# Antibody mutations against a Thalassoglobus DUF309 protein

An arginine, the middle of three in a row on one helix, marks the site studied here on a DUF309 domain-containing protein from Thalassoglobus. The binder is an antibody Fv, numbered sequentially along each chain. All structures and binding outcomes here come from computation, not experiment.

Target: MSQPSFHLPPYTHIPGKTPHPFSDPQGHSYGQHDQKEIDEKSMFQHALFLFENGYYWEAHEAWEQVWIALKRRGPDADLIKGFIKLAACGVKCLEENRVGAERHLKRAQELLSSEKIDSSKRFASQLPNTQELIEQMRRRTEALSQPK

Starting design: VH: EVQLQESGPSLVKPSQTLSLTCSVTGDSILFDGLSWIRKFPGNKLEYMGYIDSLGFIGYHPSLKSRISITRDTSKNQYYLQLNSVTTEDTATYYCARLFGDYWGQGTSVTVSS VL: DIVLTQSPATLSVTPGDSVSLSCRASQSVDNSLHWYQQKSHESPRLLIKYASTLVSGIPSRFSGSGSGTDFTLSINSVETEDFGMYFCQQDYRLPYTFGGGTKLEIK

Co-folded model of the target and the binder:
């Protein structure tokens, strides 16, 4: 049983359309630069919460922090890279960039195969239904290509 | 525990707009999506379209010019509008959760002058 | 559009018989094919998702197989509550489509 303790920023960043969160004075996290130490399991859940609420850019950044903390190597890091690509697919969906969304989705599917999921131990007890997330993003990507 | 209930008129005149509501109880729709499906006389099913938990929408291409699927998360409801109806739109209309695990009971709509 | 062709149109059986219902797609839908049951005066009920995954709460006498273009729903030892219409449905590509259905009826 988990309790959400996260909150959502006032907006999700869409590159080229919203203020950059950290570097723009009007960014939702302006002046918040020093996040050097993280709890990897808690940050994973925070990123998932952001992702499920459509905050793809912030989810991408949060999962990248986990990936870096894992030294970008090993089965756990490879799994996190899969979620990073799924979030990147979401960012491209919000940019209305179908080609970019499809490319990231394909990469996420490769990295989130059942074999790769089974190889990861650190996050096993907190994984979402990853196949349902992938299917949600497939449909969102499809919606971008729908003829008028 | 989740329950879906369609509501709206049972009779609509040709050229008018058909408006239906799907009311959801037992869970919040914030994290769910919904499909609209209709069943014609003769048992033919047609997938009309969907709206997902973040507002992404996919429509049947033949309906795209006259269909609208929306939601109001504060009312826990989804809506279907179908403009410029003809007698060929006579059907039983269902709302169903996005991946088909829960369905409403359906509502019969006749388009007739 | 991806056309799903179901056969036979009607299948007459005695309770206890085992049956197979066919669904063929006009182009590959990978495993994005799902099976529904609809009894008289009821809403459709999802039985099998993704070709072969039995939905929670559906009796184990139901099973699904196939991928790509050729799919089968099997019912081991049909029970009286199983009579009704069966539809396959694909959500691989818009428009998502249903098959024309197979009516399972008592002999």
């Amino acid at each position: 049983m988990s309790q959400p303790s996260f909150h959502l920023p006032p907006y999700t960043h869409i590159p080229g359309k919203t203020p950059h969160p950290f570097s723009d004075p009007q960014g939702h996290s302006y002046g918040q630069h020093d996040q050097k130490e993280i709890d990897e399991k808690s940050m994973f859940q925070h990123a998932l919460f952001l992702f499920e609420n459509g905050y793809y850019w912030e989810a991408h950044e949060a999962w990248e922090q986990v990936w870096i903390a894992l030294k970008r190597r090993g089965p756990d890091a490879d799994l996190i890279k899969g979620f990073i690509k799924l979030a990147a697919c979401g960012v491209k969906c919000l940019e209305e960039n179908r080609v970019g969304a499809e490319r990231h989705l394909k990469r996420a599917q490769e990295l989130l195969s059942s074999e790769k999921i089974d190889s990861s131990k650190r996050f096993a007890s907190q994984l979402p239904n990853t196949q349902e997330l992938i299917e949600q993003m497939r449909r969102r990507t499809e919606a971008l290509s729908q003829p008028k | 525990e989740v329950q879906l209930q369609e509501s709206g008129p049972s009779l609509v005149k040709p050229s008018q707009t058909l408006s239906l509501t799907c009311s959801v109880t037992g869970d919040s729709i914030l994290f769910d999506g919904l499909s609209w499906i209709r069943k014609f006389p003769g048992n033919k099913l047609e997938y009309m379209g969907y709206i997902d938990s973040l507002g992404f929408i996919g429509y049947h291409p033949s309906l795209k010019s006259r269909i609208s699927i929306t939601r109001d998360t504060s009312k826990n409801q989804y809506y279907l509008q179908l403009n410029s109806v003809t007698t060929e739109d006579t059907a039983t209309y269902y709302c169903a959760r996005l991946f088909g695990d829960y369905w409403g009971q359906g509502t019969s709509v006749t388009v007739s002058s | 559009d991806i056309v799903l062709t179901q056969s036979p149109a009607t299948l007459s059986v005695t309770p206890g018989d085992s049956v197979s219902l066919s669904c063929r797609a006009s182009q590959s839908v990978d495993n994005s094919l799902h099976w529904y049951q609809q009894k008289s005066h009821e809403s459709p009920r999802l039985l099998i998702k993704y070709a072969s995954t039995l939905v929670s709460g559906i009796p184990s006498r139901f099973s699904g197989s196939g991928s790509g273009t050729d799919f089968t729903l099997s019912i081991n030892s049909v029970e009286t509550e199983d009579f009704g219409m069966y539809f396959c449905q694909q959500d691989y590509r818009l428009p998502y489509t249903f098959g024309g259905g197979t009516k399972l009826e008592i002999k």

That arginine is the target's Arg139, flanked by Arg138 and Arg140, with Glu135 and Glu142 on neighbouring turns. Each mutant is built on, and compared with, the best design so far, called the template.

## 1. Light Tyr96 to histidine

Per the model, histidine in place of light Tyr96 moves binding downward. In CDR-L3, the tyrosine both hydrogen-bonds to the target's Glu142 and packs against it. Histidine keeps the bond but loses the packing, suggesting that the larger ring matters. New contacts from heavy Tyr50 to Glu142 and heavy Phe56 to Ala143 do not compensate.

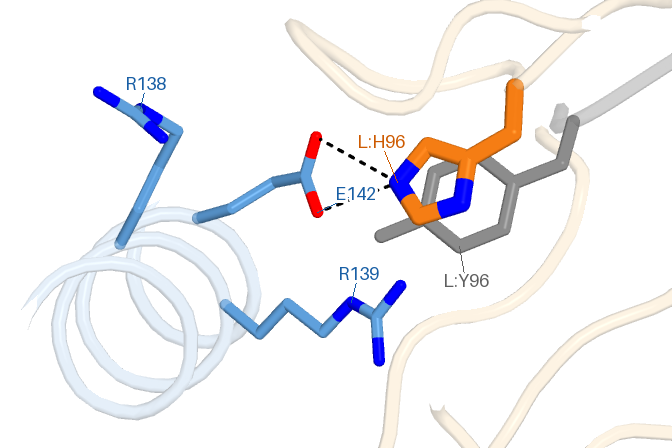
Histidine (orange) in place of light Tyr96 (gray), with the target's Arg138, Arg139 and Glu142 in blue. The close-ups each come from a single predicted structure, whose polar contacts are dashed; the text counts only contacts that most of the models share.

## 2. Heavy Gly58 to glutamine

The mutant with glutamine in place of heavy Gly58 is predicted to bind about as well as the template. This CDR-H2 glycine only grazes the target's Gln146, whereas glutamine packs on Ala143. Heavy Ser53 gains a hydrogen bond to Gln136, but heavy Tyr50 and Tyr59 lose theirs to the target. Gains and losses appear to cancel, and glycine stays.

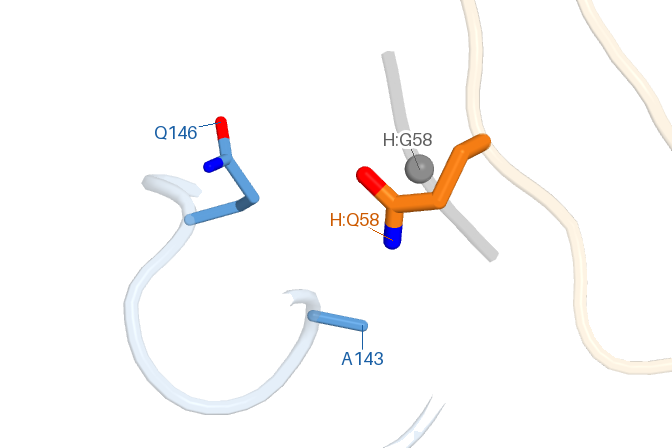
Glutamine in place of heavy Gly58, with target Ala143 and Gln146.

## 3. Heavy Tyr50 to leucine

Once leucine is in place of heavy Tyr50, predicted affinity is far lower. This CDR-H2 tyrosine lies against the target's Arg139 and hydrogen-bonds to its backbone. Leucine offers neither a flat ring nor a hydroxyl. The mutant yields no reliable docked structure, so its contacts cannot be read.

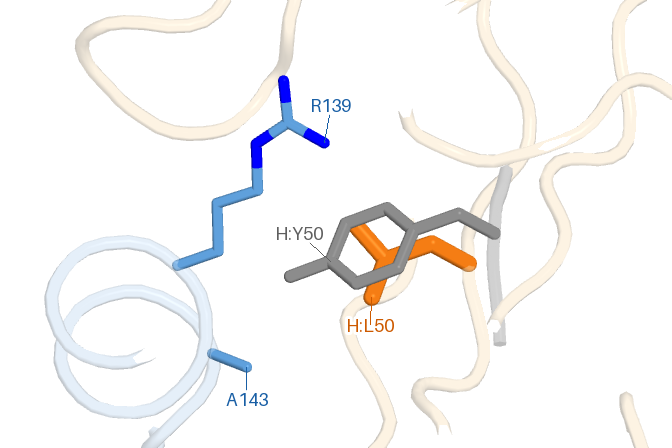
Leucine in place of heavy Tyr50, with target Arg139 and Ala143.

## 4. Heavy Phe99 to aspartate

Aspartate in place of heavy Phe99 is flagged for a large predicted loss of affinity. From CDR-H3, the phenylalanine packs on the target's Glu135 and Arg139, while aspartate holds no lasting contact. It probably suffers both from being short and from bringing negative charge near Glu135. Light Lys49 gains a salt bridge to Glu132 and light Tyr50 packs on Glu135, without rescuing the mutant.

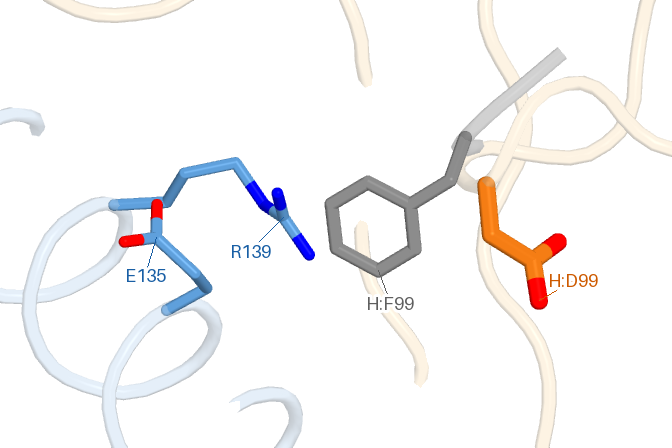
Aspartate in place of heavy Phe99, with target Glu135 and Arg139.

## 5. Light Tyr96 to phenylalanine

With phenylalanine in place of light Tyr96, the antibody is expected to bind less tightly. Lacking the hydroxyl, the ring leaves the target's Glu142 and packs on Arg139. Other light-chain contacts form, while heavy Ser53 loses its hydrogen bond to Arg140. Taken with the histidine result, this suggests that the position needs both ring size and a hydrogen-bond donor.

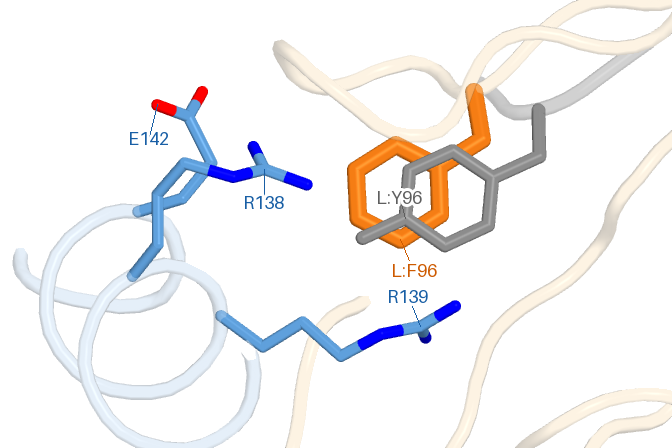
Phenylalanine in place of light Tyr96, with target Arg138, Arg139 and Glu142.

## 6. Heavy Ser53 to threonine

Threonine in place of heavy Ser53 leaves an about equally good binder in the model. Both residues carry a hydroxyl, and both hydrogen-bond from CDR-H2 to the target's Arg140. The extra methyl seems to be tolerated without adding anything, and the template keeps serine.

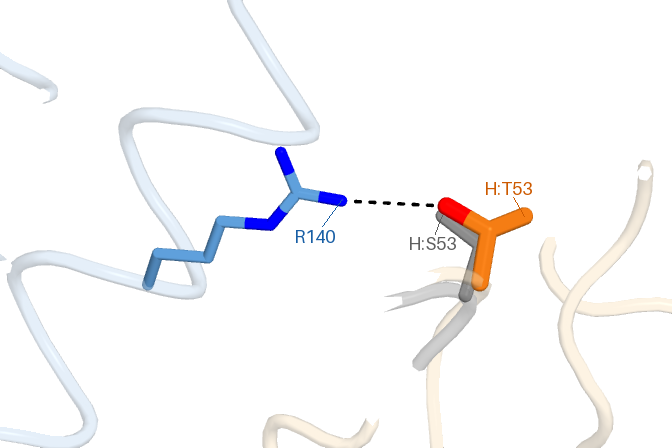
Threonine in place of heavy Ser53, with target Arg140.

## 7. Heavy Gly58 to valine

Valine in place of heavy Gly58 sends modelled binding down. Glycine's faint contact with the target's Gln146 gives way to an equally faint one with Ala143. Since the larger glutamine is tolerated, size alone is an unlikely cause. Branching next to the backbone may be the difficulty.

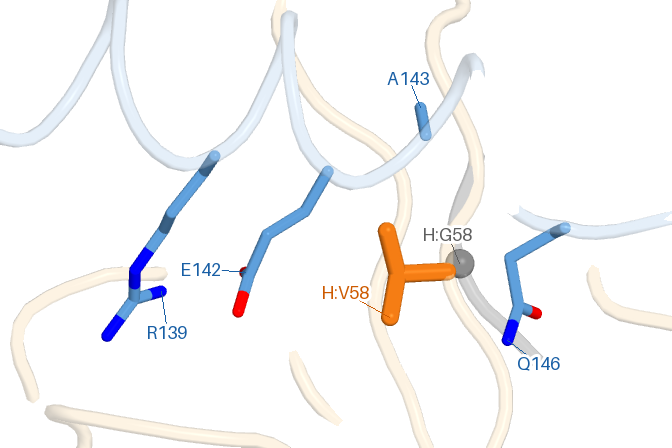
Valine in place of heavy Gly58, with target Arg139, Glu142, Ala143 and Gln146.

## 8. Heavy Gly58 to threonine

The mutant with threonine in place of heavy Gly58 is judged worse than the template in computed binding. The glancing contact with Gln146 disappears, and threonine finds no stable partner on the target. It branches like valine but is polar, which points to shape rather than hydrophobicity as their shared problem.

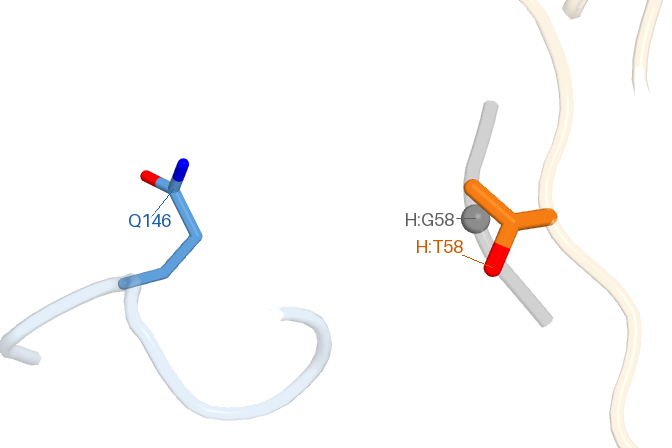
Threonine in place of heavy Gly58, with target Gln146.

## 9. Light Leu94 to isoleucine

With isoleucine in place of light Leu94, predicted affinity is essentially unchanged. Either residue packs from CDR-L3 on the target's Glu142 and hydrogen-bonds to it through the antibody's backbone. That bond needs no particular side chain, which may explain the tolerance. Leucine stays.

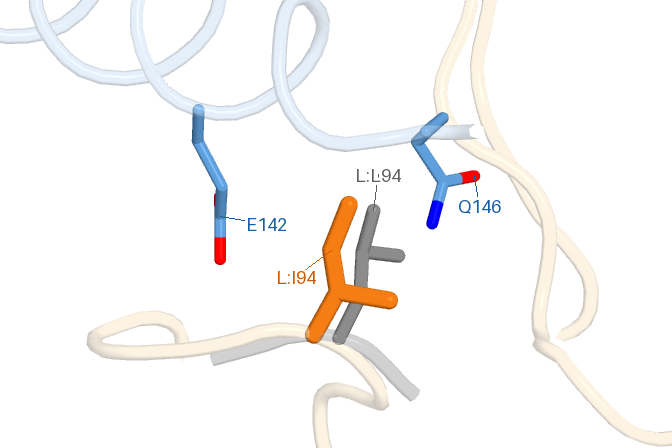
Isoleucine in place of light Leu94, with target Glu142 and Gln146.

## 10. Light Leu94 to valine

Valine in place of light Leu94 is flagged as probably neutral for predicted affinity. The smaller side chain preserves both the packing and the backbone bond to the target's Glu142. Heavy Tyr59 loses its backbone bond to Gln146 at no evident cost. A modest aliphatic group seems sufficient here, and the template is unchanged.

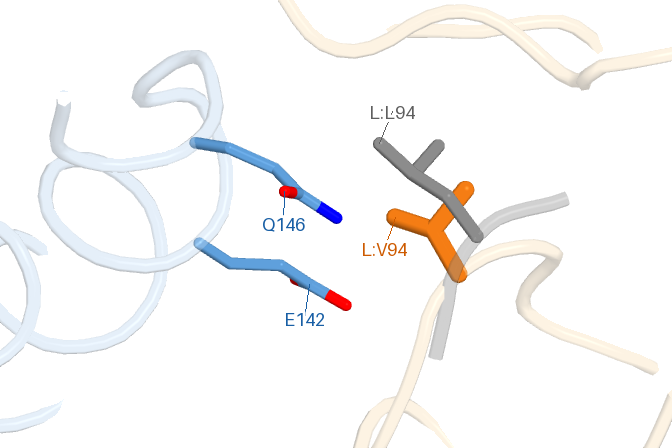
Valine in place of light Leu94, with target Glu142 and Gln146.

## 11. Heavy Phe31 to glutamine

With glutamine in place of heavy Phe31, the antibody is expected to bind more tightly. This CDR-H1 phenylalanine only brushes the target's Asn53, glutamine makes no persistent contact, and heavy Phe99 stops packing on Arg139. The contacts do not explain the gain, though a polar residue may suit this peripheral spot better than a little-used ring. This mutant becomes the template.

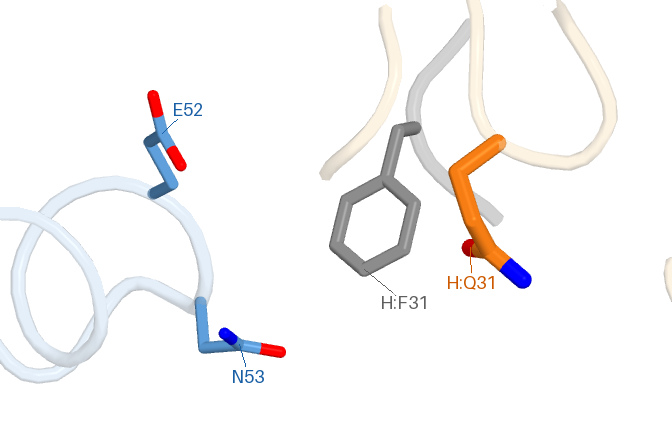
Glutamine in place of heavy Phe31, with target Glu52 and Asn53.

## 12. Light Arg93 to glutamate

Glutamate in place of light Arg93 leaves a weaker predicted binder. The CDR-L3 arginine lightly touches the target's Arg138 and Glu142, and glutamate stays in marginal contact with Glu142 alone. Repulsion between the glutamates is a plausible cause. Heavy Phe56 also gains packing on Ala143, while heavy Leu54 leaves Asn53.

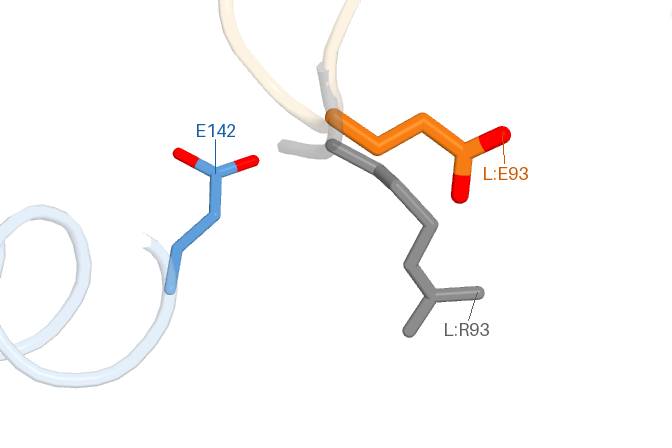
Glutamate in place of light Arg93, with target Glu142.

## 13. Light Asp91 to arginine

Per the model, arginine in place of light Asp91 moves binding upward. In the template, this CDR-L3 aspartate forms salt bridges with the target's Arg138 and Arg139 and a backbone bond to Arg138, but sits near the like-charged Glu135. Arginine gives up those bonds to pack on Glu135 and form a salt bridge with it, despite now lying near positive Arg139.

Pairing with Glu135 appears to be worth the trade, although contacts elsewhere may contribute. Light Tyr50 gains packing on Glu132, heavy Phe56 reaches Ala143, and heavy Leu54 moves from Asn53 to Tyr56, while heavy Phe99 leaves Gln136. The mutation joins heavy Gln31 in the template.

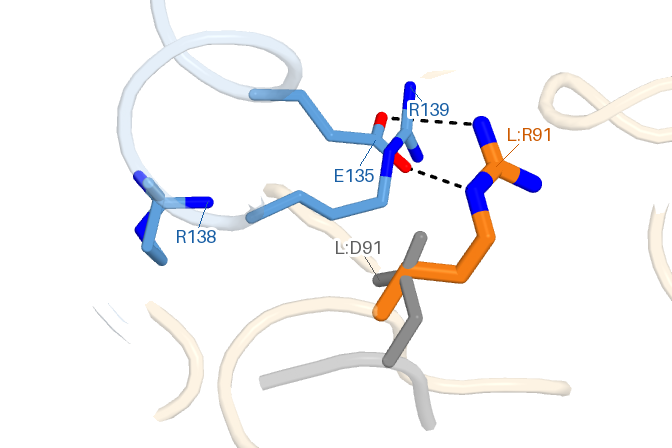
Arginine in place of light Asp91, with target Glu135, Arg138 and Arg139.

## 14. Heavy Tyr59 to methionine

The mutant with methionine in place of heavy Tyr59 is computed to bind far worse than the template. The tyrosine now only skims the target's Gln146, methionine has no consistent contact, and the antibody shifts its pose. So slight a contact cannot explain the loss. The ring may instead support the shape of CDR-H2.

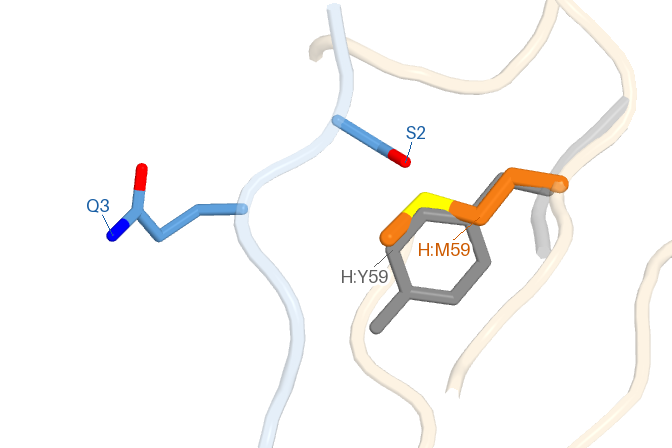
Methionine in place of heavy Tyr59, with the old binder laid onto the new pose and target Ser2 and Gln3 drawn.

## 15. Heavy Tyr50 to tryptophan

Once tryptophan is in place of heavy Tyr50, predicted affinity is about the same. It gives up the hydrogen bond to the backbone of the target's Arg139, but keeps the packing there and extends it to Ala143. Set against leucine, this suggests that an aromatic face matters more than the hydroxyl. Tyrosine stays.

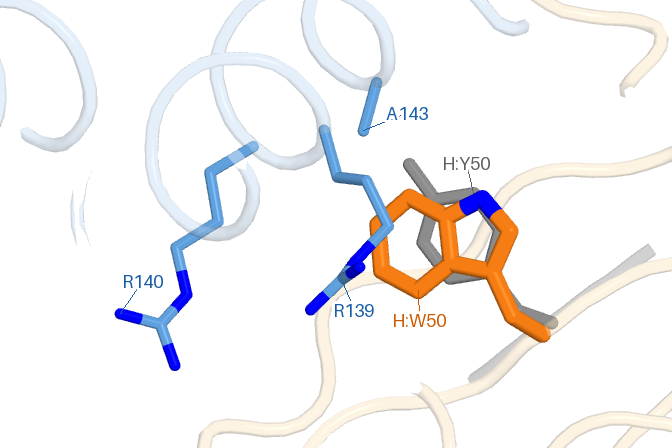
Tryptophan in place of heavy Tyr50, with target Arg139, Arg140 and Ala143.

## The final design

The best design is mutant 13, carrying glutamine in place of heavy Phe31 and arginine in place of light Asp91. It is predicted to bind far better than the start, with a confidently modelled interface.

Final design: VH: EVQLQESGPSLVKPSQTLSLTCSVTGDSILQDGLSWIRKFPGNKLEYMGYIDSLGFIGYHPSLKSRISITRDTSKNQYYLQLNSVTTEDTATYYCARLFGDYWGQGTSVTVSS VL: DIVLTQSPATLSVTPGDSVSLSCRASQSVDNSLHWYQQKSHESPRLLIKYASTLVSGIPSRFSGSGSGTDFTLSINSVETEDFGMYFCQQRYRLPYTFGGGTKLEIK

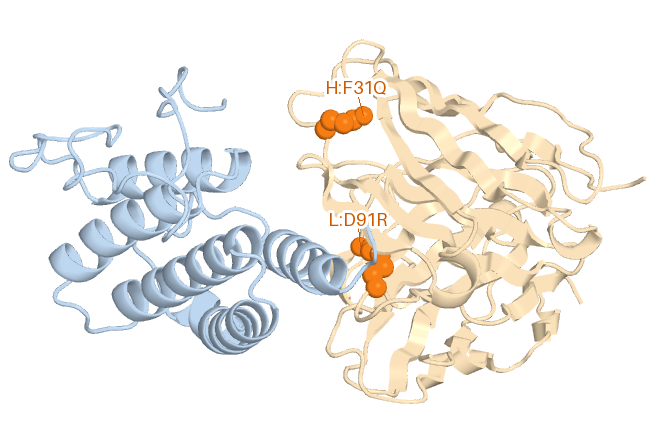
The final complex, with the target pale blue, the binder pale orange and the changed side chains as orange spheres.

## What the target wants

The predictions favor aromatic side chains along the target's charged helix: tyrosine or tryptophan at heavy 50 against Arg139, phenylalanine at heavy 99 against Glu132 and Glu135, and tyrosine at light 96 for Glu142. They also favor arginine at light 91, paired with Glu135, and glutamine over phenylalanine at the peripheral heavy 31.

The target's Arg140 accepts serine or threonine at heavy 53, and Glu142 accepts leucine, isoleucine or valine at light 94. Heavy Asp52, Leu54 and Phe56 also meet Arg140, and light Lys49 and Tyr50 meet Glu132, though these positions are untested.

The predictions disfavor acidic residues at heavy 99 and light 91 and 93, all near target glutamates. They likewise count against leucine at heavy 50, histidine or phenylalanine at light 96, valine or threonine at heavy 58, and methionine at heavy 59, where tyrosine seems to matter despite little contact with the target.